Biochemist: Which surface of the target does the binder cover? The target is the asymmetrical bis(5'-nucleosyl)-tetraphosphatase of Waddlia chondrophila, and the binder is a 78-residue minibinder.

Target sequence: MSLEVSYGIIPFRRLKRSIEILLIQHHAGHWSFPKGGAEPSEHPIDAAQRELREETGLEIKRLIIPEDTLCEHYFFNRGNDKVQKRVEYFIAEVEGELDIQIEEIRDSIWLSPEKIEDQATFPESKRICRRVIDLLMQL

Starting binder: DRILDIIDSNGVMDELEFELFEVYEETLDPEKVRKLFEANVGDFEDFFEKHGLDPDEVLESLLEFLKDQAANVNEPED

This is the structural model for those sequences.
Amino acid sequence: MSLEVSYGIIPFRRLKRSIEILLIQHHAGHWSFPKGGAEPSEHPIDAAQRELREETGLEIKRLIIPEDTLCEHYFFNRGNDKVQKRVEYFIAEVEGELDIQIEEIRDSIWLSPEKIEDQATFPESKRICRRVIDLLMQL
Amino acid sequence: DRILDIIDSNGVMDELEFELFEVYEETLDPEKVRKLFEANVGDFEDFFEKHGLDPDEVLESLLEFLKDQAANVNEPED
Repeated sequence: MSLEVSYGIIPFRRLKRSIEILLIQHHAGHWSFPKGGAEPSEHPIDAAQRELREETGLEIKRLIIPEDTLCEHYFFNRGNDKVQKRVEYFIAEVEGELDIQIEEIRDSIWLSPEKIEDQATFPESKRICRRVIDLLMQL
Repeated sequence: DRILDIIDSNGVMDELEFELFEVYEETLDPEKVRKLFEANVGDFEDFFEKHGLDPDEVLESLLEFLKDQAANVNEPED
């Protein structure tokens, strides 16, 4: 059994009358959110914040704590090994200038809530988007 | 899918899901998945009751999930 865990931030910003959520296009071509693995002894939120900073240049302004954890769960093959992957996401209002790390991130886009599900590539990410929309509409 | 959201948020079924995926990927046979699920479902009765989950509906959601996972053979490693 091989379980990998990554941590990520679903970044949003507030405009005068609206909210936008950032999606990134991973180098492999699919759209979802910034994420990556923890370093030894690194707490989940610290790993998520570091990956956000490294991939996008953005910083957390305000963290949103959901009642239920936002998790993606899926499988992929690495050579002959099957990998079970879990991604735990935090939601955060972010600030700073967007500075995409081109070696890992192909592109990015700020979208209104009603557009993020269609933009996300995989079903597990689309399910996260639906939960994000519900949470942000309650703010 | 509410059932998958609950399962993913809790992680308690991760080991069983891995076994179910291995069986489905090798055989593409939903009935082998059903048999393995049914042989292990007793371990999760409290979890299902806590969240109001019907085991038959859980199995159907997992089968749909496994079919989607197998169909995404080109899904890249992050």

Structural biologist: It covers target strands bearing His73, Phe75, Lys82 and Arg86, and a helix bearing Arg127 and Arg131. Its acidic tail reaches toward the target's His30 and Lys35. All structures and binding effects here are computed, not measured.

Biochemist: The binder's Phe21 rests against target Phe75 and Lys82. Is Phe21Val predicted to bind worse than the starting design?

Structural biologist: Yes, far worse, and no reliable pose emerges. Valine is probably too short to cover that ring and the lysine's hydrocarbon stem.

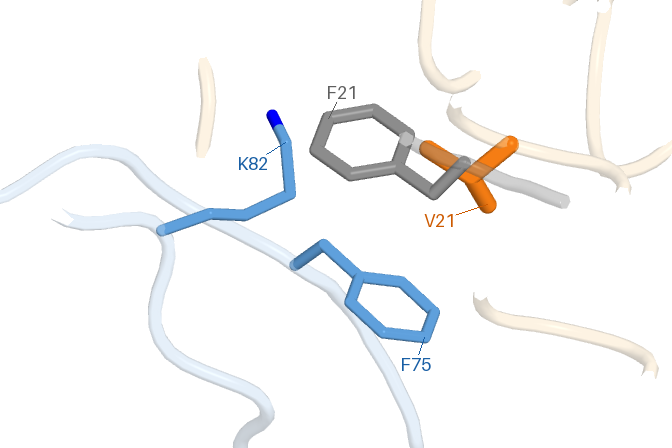
Phe21Val beside target Phe75 and Lys82, with the old side chain gray, the new one orange and target residues blue. Dashes in these pictures mark polar contacts in a single prediction; the text goes by what most predictions agree on, which may be fewer bonds.

Biochemist: Leu4 touches target Arg127, Phe65 lies on target His73 and Phe75, and Glu75 meets target Phe122 near the like-charged Glu124. What is expected of Leu4Ile+Phe65Met+Glu75Ser?

Structural biologist: Probably weaker binding. The binder's placement is uncertain, so contacts cannot explain it, though losing the ring at 65 may contribute.

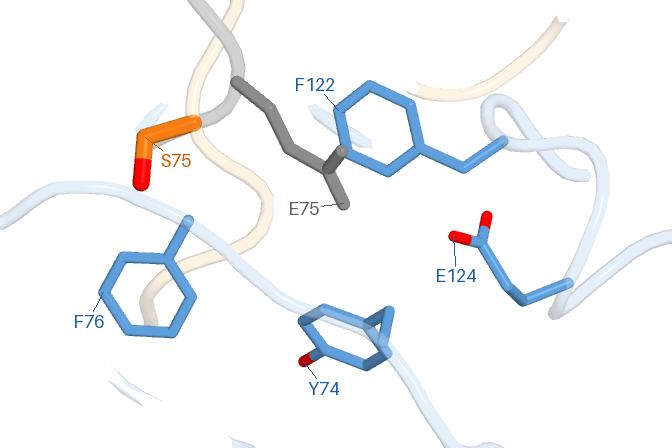
Glu75Ser with target Tyr74, Phe76, Phe122 and Glu124.

Biochemist: Ser9 hydrogen-bonds to the target's Thr69 backbone and Arg131. Asp14 pairs with target Arg86 and bonds through its backbone to Gln84. Is Ser9Asp+Asp14Phe predicted to be the better binder?

Structural biologist: Yes, by a large margin, and it becomes the running best. Asp9 forms a salt bridge with target Arg131 and hydrogen-bonds to Arg86 and the Cys71 backbone. Phe14 trades its salt bridge for packing on target Met1, Leu3 and Gln84. Both charge pairing and nonpolar burial could help.

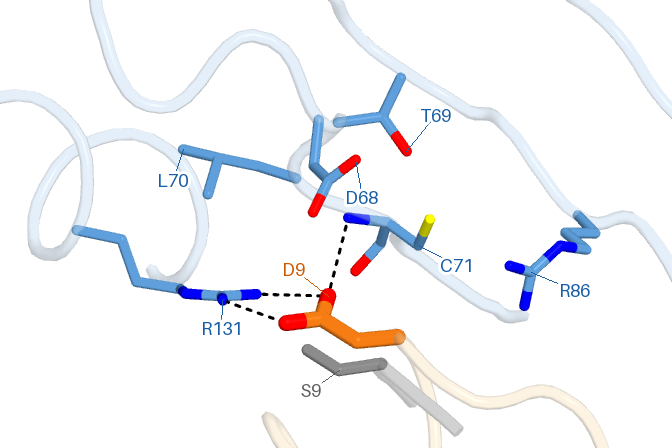
Ser9Asp with target Thr69, Cys71, Arg86 and Arg131.

Biochemist: Asp9 now holds target Arg131, Phe21 covers target Phe75, and Asn72 grazes target Pro123. Does Asp9Pro+Phe21His+Asn72Asp make the modelled binder less sticky?

Structural biologist: Yes, much less, with no dependable pose. Proline removes a charge and may distort the helix, while histidine makes a packing ring more polar.

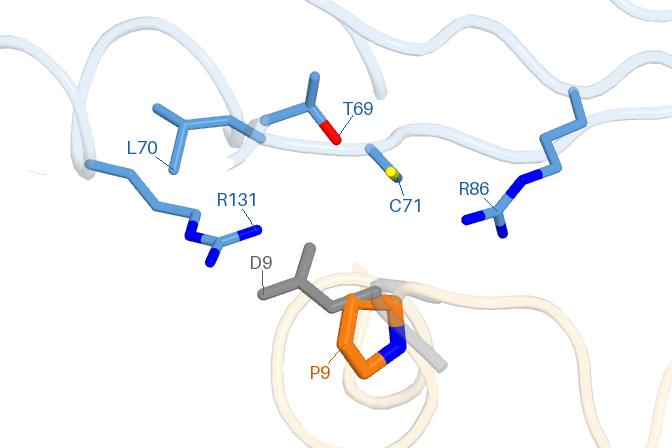
Asp9Pro, laid onto the earlier pose, near target Cys71, Arg86 and Arg131.

Biochemist: Leu4 only brushes target Arg127 in the running best. Is Leu4Glu worse in the predictions?

Structural biologist: Yes, worse. Glu4 gains a salt bridge to that arginine, while the binder's Asp78 loses its bond to target Tyr74. The contacts don't clearly explain it, but the binder's Asp5 and Asp8 already serve Arg127, so another acid may crowd them.

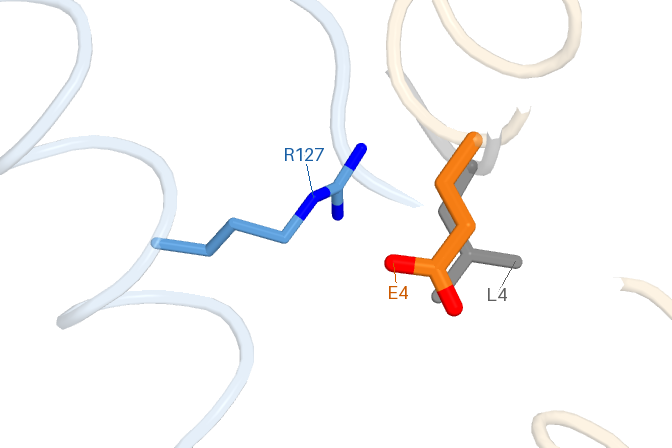
Leu4Glu beside target Arg127.

Biochemist: Asp8 pairs with target Arg127, and Asp9 with target Arg131. What is the expected outcome of Asp8Asn+Asp9Thr?

Structural biologist: Probably a large loss of binding. Asn8 makes only glancing contacts, and Thr9 hydrogen-bonds to Arg131 without a charge. Neutral groups seem poor substitutes beside these arginines.

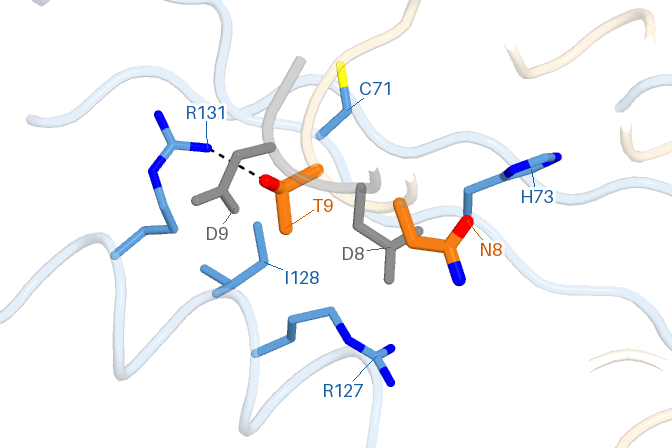
Asp8Asn+Asp9Thr near target Cys71, Arg127 and Arg131, with the old binder laid onto the new pose.

Biochemist: Besides Asp9 on target Arg131, Glu17 lies against target His73, and Asn74 hydrogen-bonds to target Asn77. Is Asp9Ala+Glu17Ala+Asn74Phe predicted to bind better?

Structural biologist: No, far worse. Both alanines hardly reach the target, and Phe74 settles on target Phe75 and Phe76. That packing apparently cannot repay the lost polar contacts.

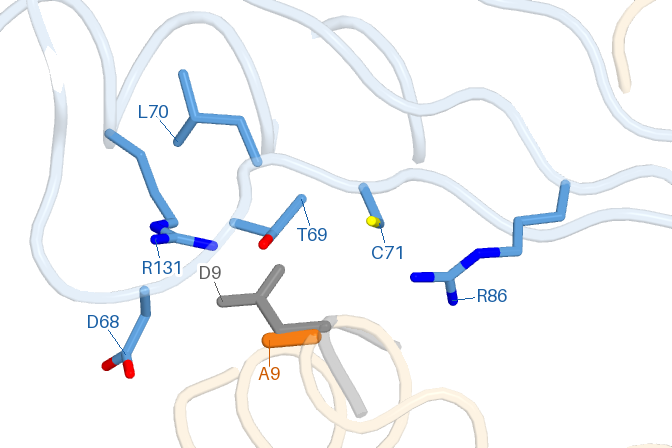
Asp9Ala with target Thr69, Cys71, Arg86 and Arg131.

Biochemist: Phe65 packs against target His73 and Phe75. Does Phe65Ile reduce the predicted grip?

Structural biologist: Yes, greatly. Ile65 leaves both rings and just skims target Arg127, and the binder's Gln69 loses its bond to the target's Phe75 backbone. The site seems to need a broad, flat side chain as well as a nonpolar one.

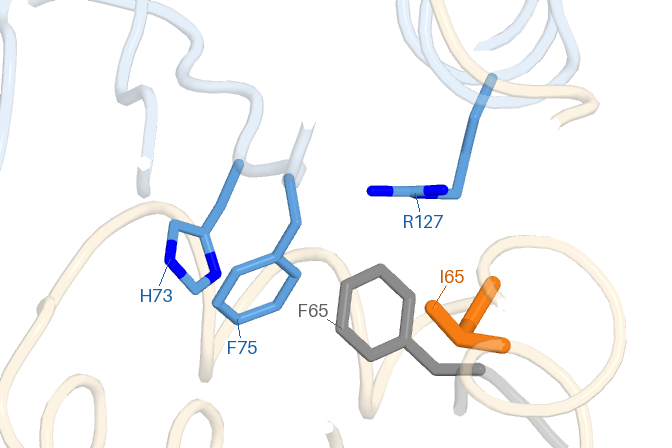
Phe65Ile with target His73, Phe75 and Arg127.

Biochemist: Asp9 bonds to the target's Cys71 backbone and Arg131. Glu77 touches target Phe76 and pairs with Arg78, near Glu4. Is Asp9Glu+Glu77Asp computed to be worse than the running best?

Structural biologist: Yes, worse. Glu9 keeps the Arg131 bridge but loses the Cys71 bond and approaches the target's acidic Asp68. Asp77 switches to target Lys85 and Tyr74. Length may matter at 9, though either edit could be responsible.

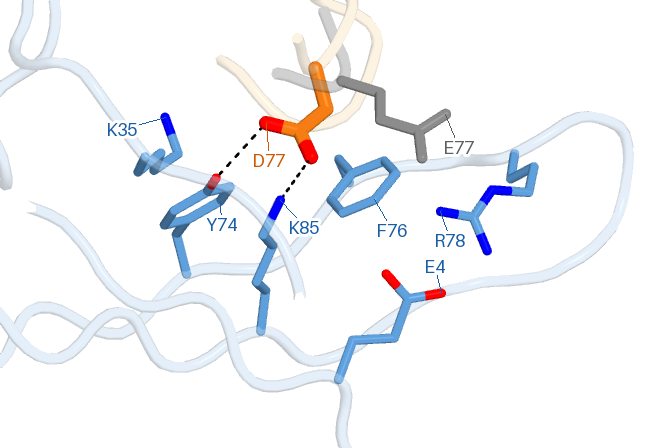
Glu77Asp with target Tyr74, Phe76, Arg78 and Lys85.

Biochemist: Glu15 touches target Met1, while Glu25 and Glu77 pair with target Lys82 and Arg78 respectively. What should we expect from Glu15Asp+Glu25Arg+Glu77Ala?

Structural biologist: Probably much weaker binding. Asp15 still touches Met1, but Ala77 keeps only target Phe76, and Arg25 sets a positive charge against Lys82. Lost salt bridges and added repulsion are plausible causes.

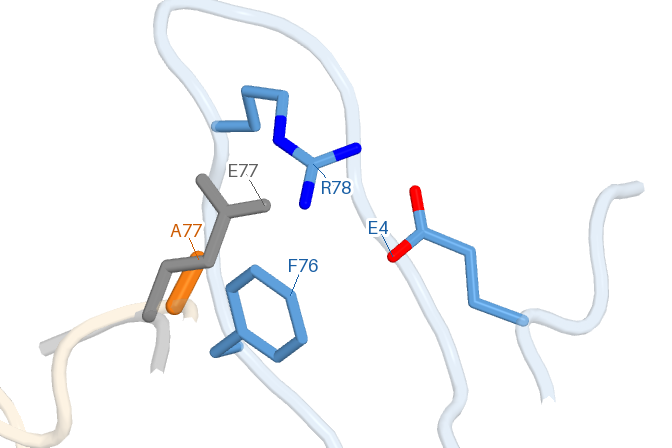
Glu77Ala with target Glu4, Phe76 and Arg78.

Biochemist: The binder's Glu75 sits on target Phe122, close to Glu124. Is Glu75Lys the better binder in the predictions?

Structural biologist: Yes, better, and it is the new running best. Lys75 forms a salt bridge with Glu124 and packs against target Tyr74, Phe76 and Phe122. It likely turns repulsion into attraction while its long stem suits the rings.

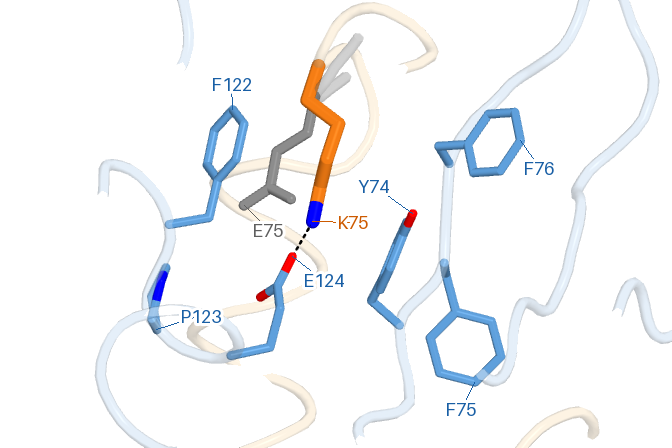
Glu75Lys with target Tyr74, Phe76, Phe122 and Glu124.

Biochemist: Asp9 still pairs with target Arg131, and Asn74 bonds to target Asn77. Is Asp9Ser+Asn74Phe expected to be less sticky?

Structural biologist: Yes, far less. Ser9 returns to its original hydrogen bonds, and Phe74 moves onto target Phe122. With Phe14 still present, this hints that Asp9 matters, but the edit at 74 clouds the comparison.

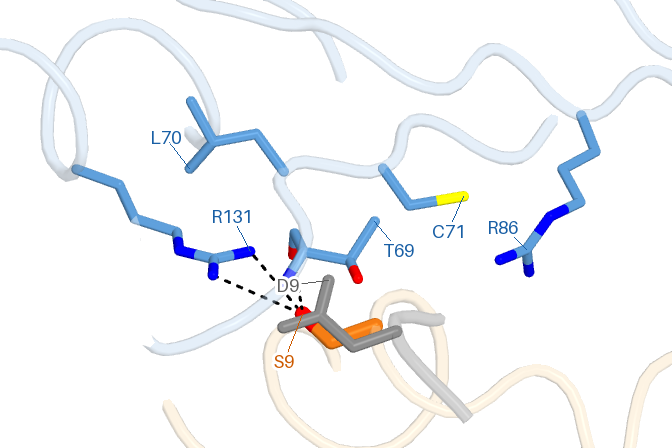
Asp9Ser with target Thr69, Cys71, Arg86 and Arg131.

Biochemist: Asp8, Glu25 and Asp78 pair with target Arg127, Lys82 and Lys35 respectively, and Asp78 also bonds to target His30 and Tyr74. Is Asp8Ser+Glu25Gln+Asp78Leu predicted to be worse?

Structural biologist: Yes, far worse. Ser8 bonds to target His73, Gln25 rests on Lys82, and Leu78 lies against His30. None can form a salt bridge, which probably explains the drop.

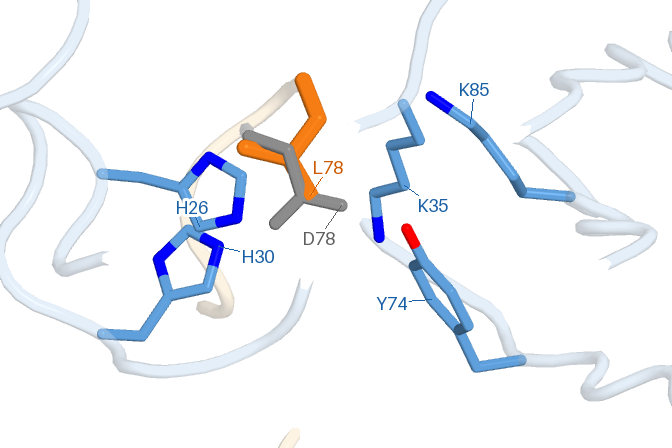
Asp78Leu with target His26, His30, Lys35, Tyr74 and Lys85.

Biochemist: Asp8 pairs with target Arg127, Phe18 spans target Met1, Phe75, Lys82 and Gln84, and Phe65 covers target His73 and Phe75. What is expected of Asp8Glu+Phe18Leu+Phe65Arg?

Structural biologist: Probably sharply diminished binding. Glu8 bonds to His73 and loses Arg127, Leu18 retains only Met1 and Phe75, and Arg65 sits near the like-charged Arg127. Any of these could hurt.

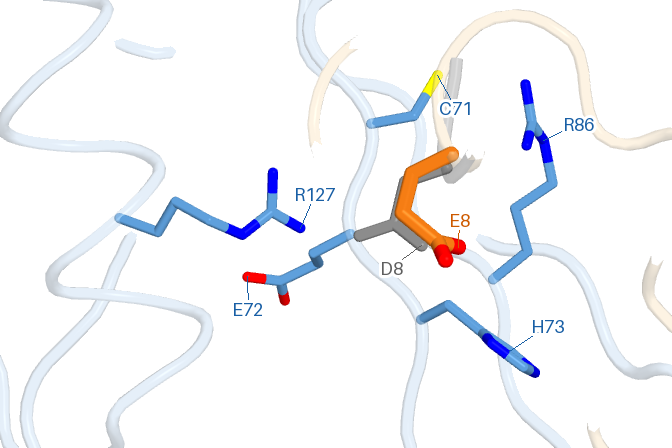
Asp8Glu with target Cys71, His73, Arg86 and Arg127.

Biochemist: Phe18 and Glu25 both contact target Lys82, by packing and by charge. Is Phe18Tyr+Glu25Gly predicted to bind better?

Structural biologist: No, far worse, and its pose is unresolved. Glycine removes the acid and may loosen the helix, so the tyrosine's hydroxyl cannot be judged separately.

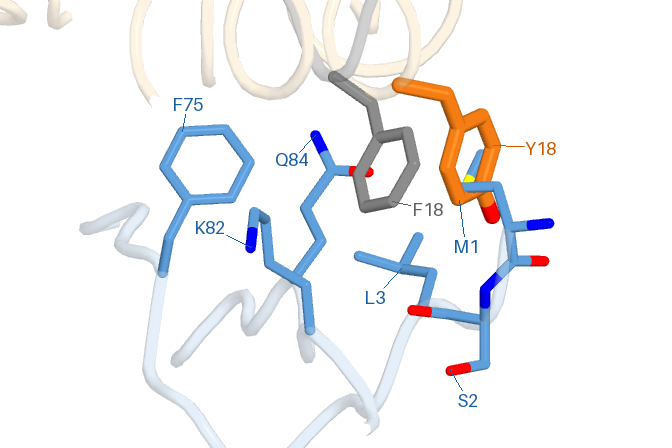
Phe18Tyr, laid onto the earlier pose, near target Met1, Phe75, Lys82 and Gln84.

Biochemist: Glu15 touches target Met1, Phe21 covers target Phe75 and Lys82, and Glu25 pairs with that lysine. Does Glu15His+Phe21Thr+Glu25Asn lower the computed stickiness?

Structural biologist: Yes, greatly, again without a trustworthy pose. That fits the result with valine, another small branched residue at 21, although the acid at 25 is also gone.

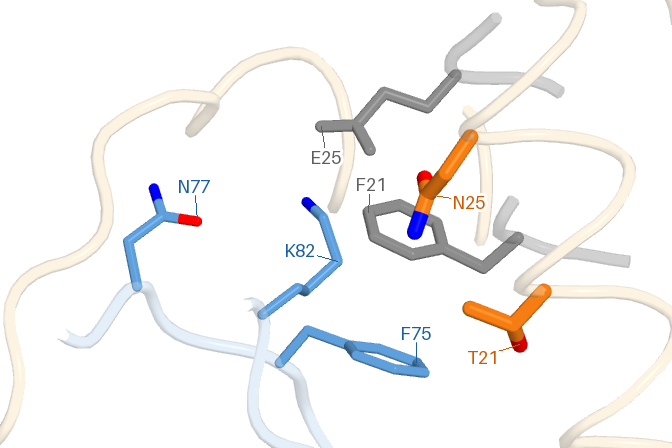
Phe21Thr and Glu25Asn with target Phe75, Asn77 and Lys82.

Biochemist: Asp5 pairs with target Arg127 and Arg131, Phe65 lies on target His73 and Phe75, and Asn74 bonds to target Asn77. Is Asp5Asn+Phe65Trp+Asn74Asp predicted to be worse than the running best?

Structural biologist: No, it's better, and takes over as the running best. Asn5 gives up its salt bridges but hydrogen-bonds to Arg127, Trp65 covers the same rings, and Asp74 keeps Asn77. The larger ring may pack more fully, but no edit is isolated.

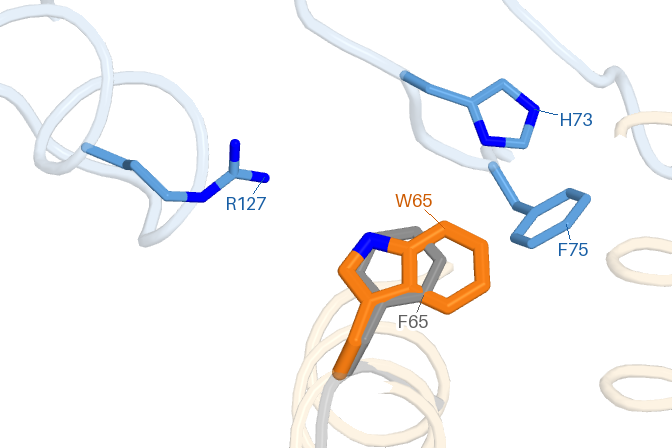
Phe65Trp with target His73, Phe75 and Arg127.

Biochemist: Asp9 holds target Arg131 and the Cys71 backbone, and Glu15 touches target Met1. What is the expected outcome of Asp9Lys+Glu15Tyr?

Structural biologist: Probably much poorer binding. Lys9 pairs with target Asp68 instead of Arg131, and Tyr15 finds no lasting contact. A positive charge likely sits badly among the target's arginines.

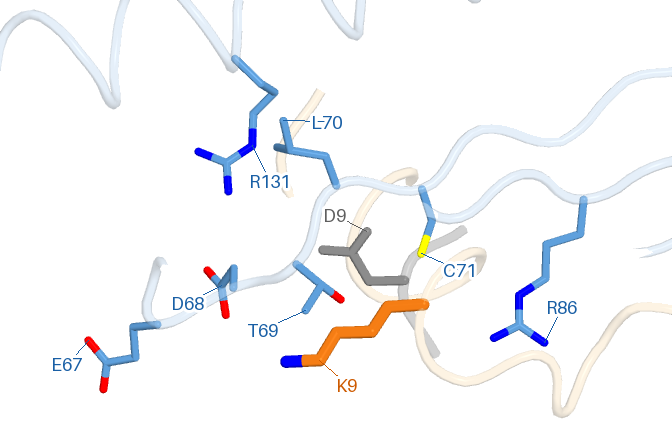
Asp9Lys with target Asp68, Cys71, Arg86 and Arg131.

Biochemist: Glu25 forms a salt bridge with target Lys82. Is Glu25Asp predicted to be the better binder?

Structural biologist: No, far worse. Asp25 scarcely reaches the lysine, the binder's Phe18 loses target Met1 and Phe75, and its Glu17 loses target His73. The charge is unchanged, so glutamate's extra length seems to hold this helix in place.

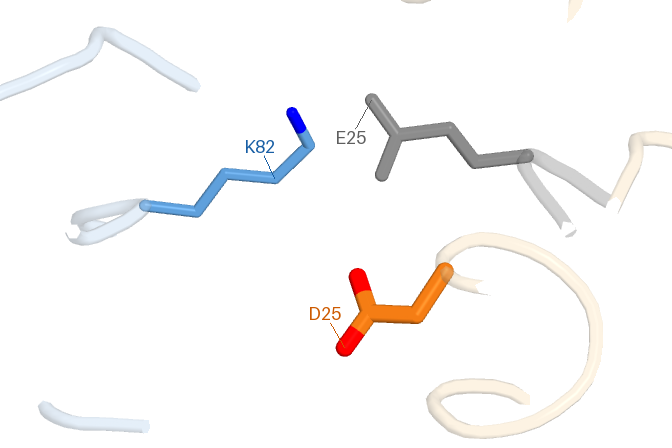
Glu25Asp beside target Lys82, with the old binder laid onto the new pose.

Biochemist: Which design is best overall?

Structural biologist: The one carrying Asp5Asn+Ser9Asp+Asp14Phe+Phe65Trp+Asn74Asp+Glu75Lys. It is predicted to bind far better than the start, with a confidently modelled interface.

Final binder: DRILNIIDDNGVMFELEFELFEVYEETLDPEKVRKLFEANVGDFEDFFEKHGLDPDEVLESLLEWLKDQAANVDKPED

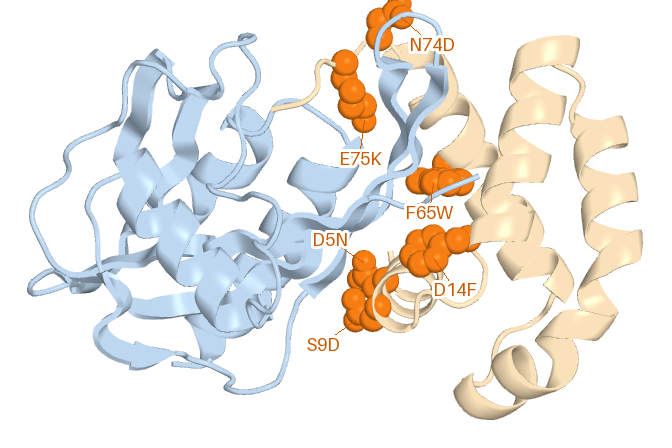
The whole final complex, with the target pale blue, the binder pale orange and side chains that differ from the start as orange spheres.

Biochemist: What does this target want from a binder?

Structural biologist: The predictions favor aromatic rings around the target's His73 and Phe75, flanked by well-placed charges. Single edits support phenylalanine at binder position 21, an aromatic at 65, glutamate at 25 to reach target Lys82, and lysine at 75 to meet target Glu124. Combined edits suggest, less firmly, aspartates at 8 and 9 for target Arg127 and Arg131, phenylalanines at 14 and 18 near the target's N-terminus, and acids at 77 and 78 for target Arg78 and Lys35.

They disfavor branched aliphatic residues at 21 or 65, a shorter acid at 25 and an extra acid at 4. Positive charges facing the target's lysines and arginines also appear only in mutants predicted to be weaker. A side chain's reach and shape seem to count as much as its charge.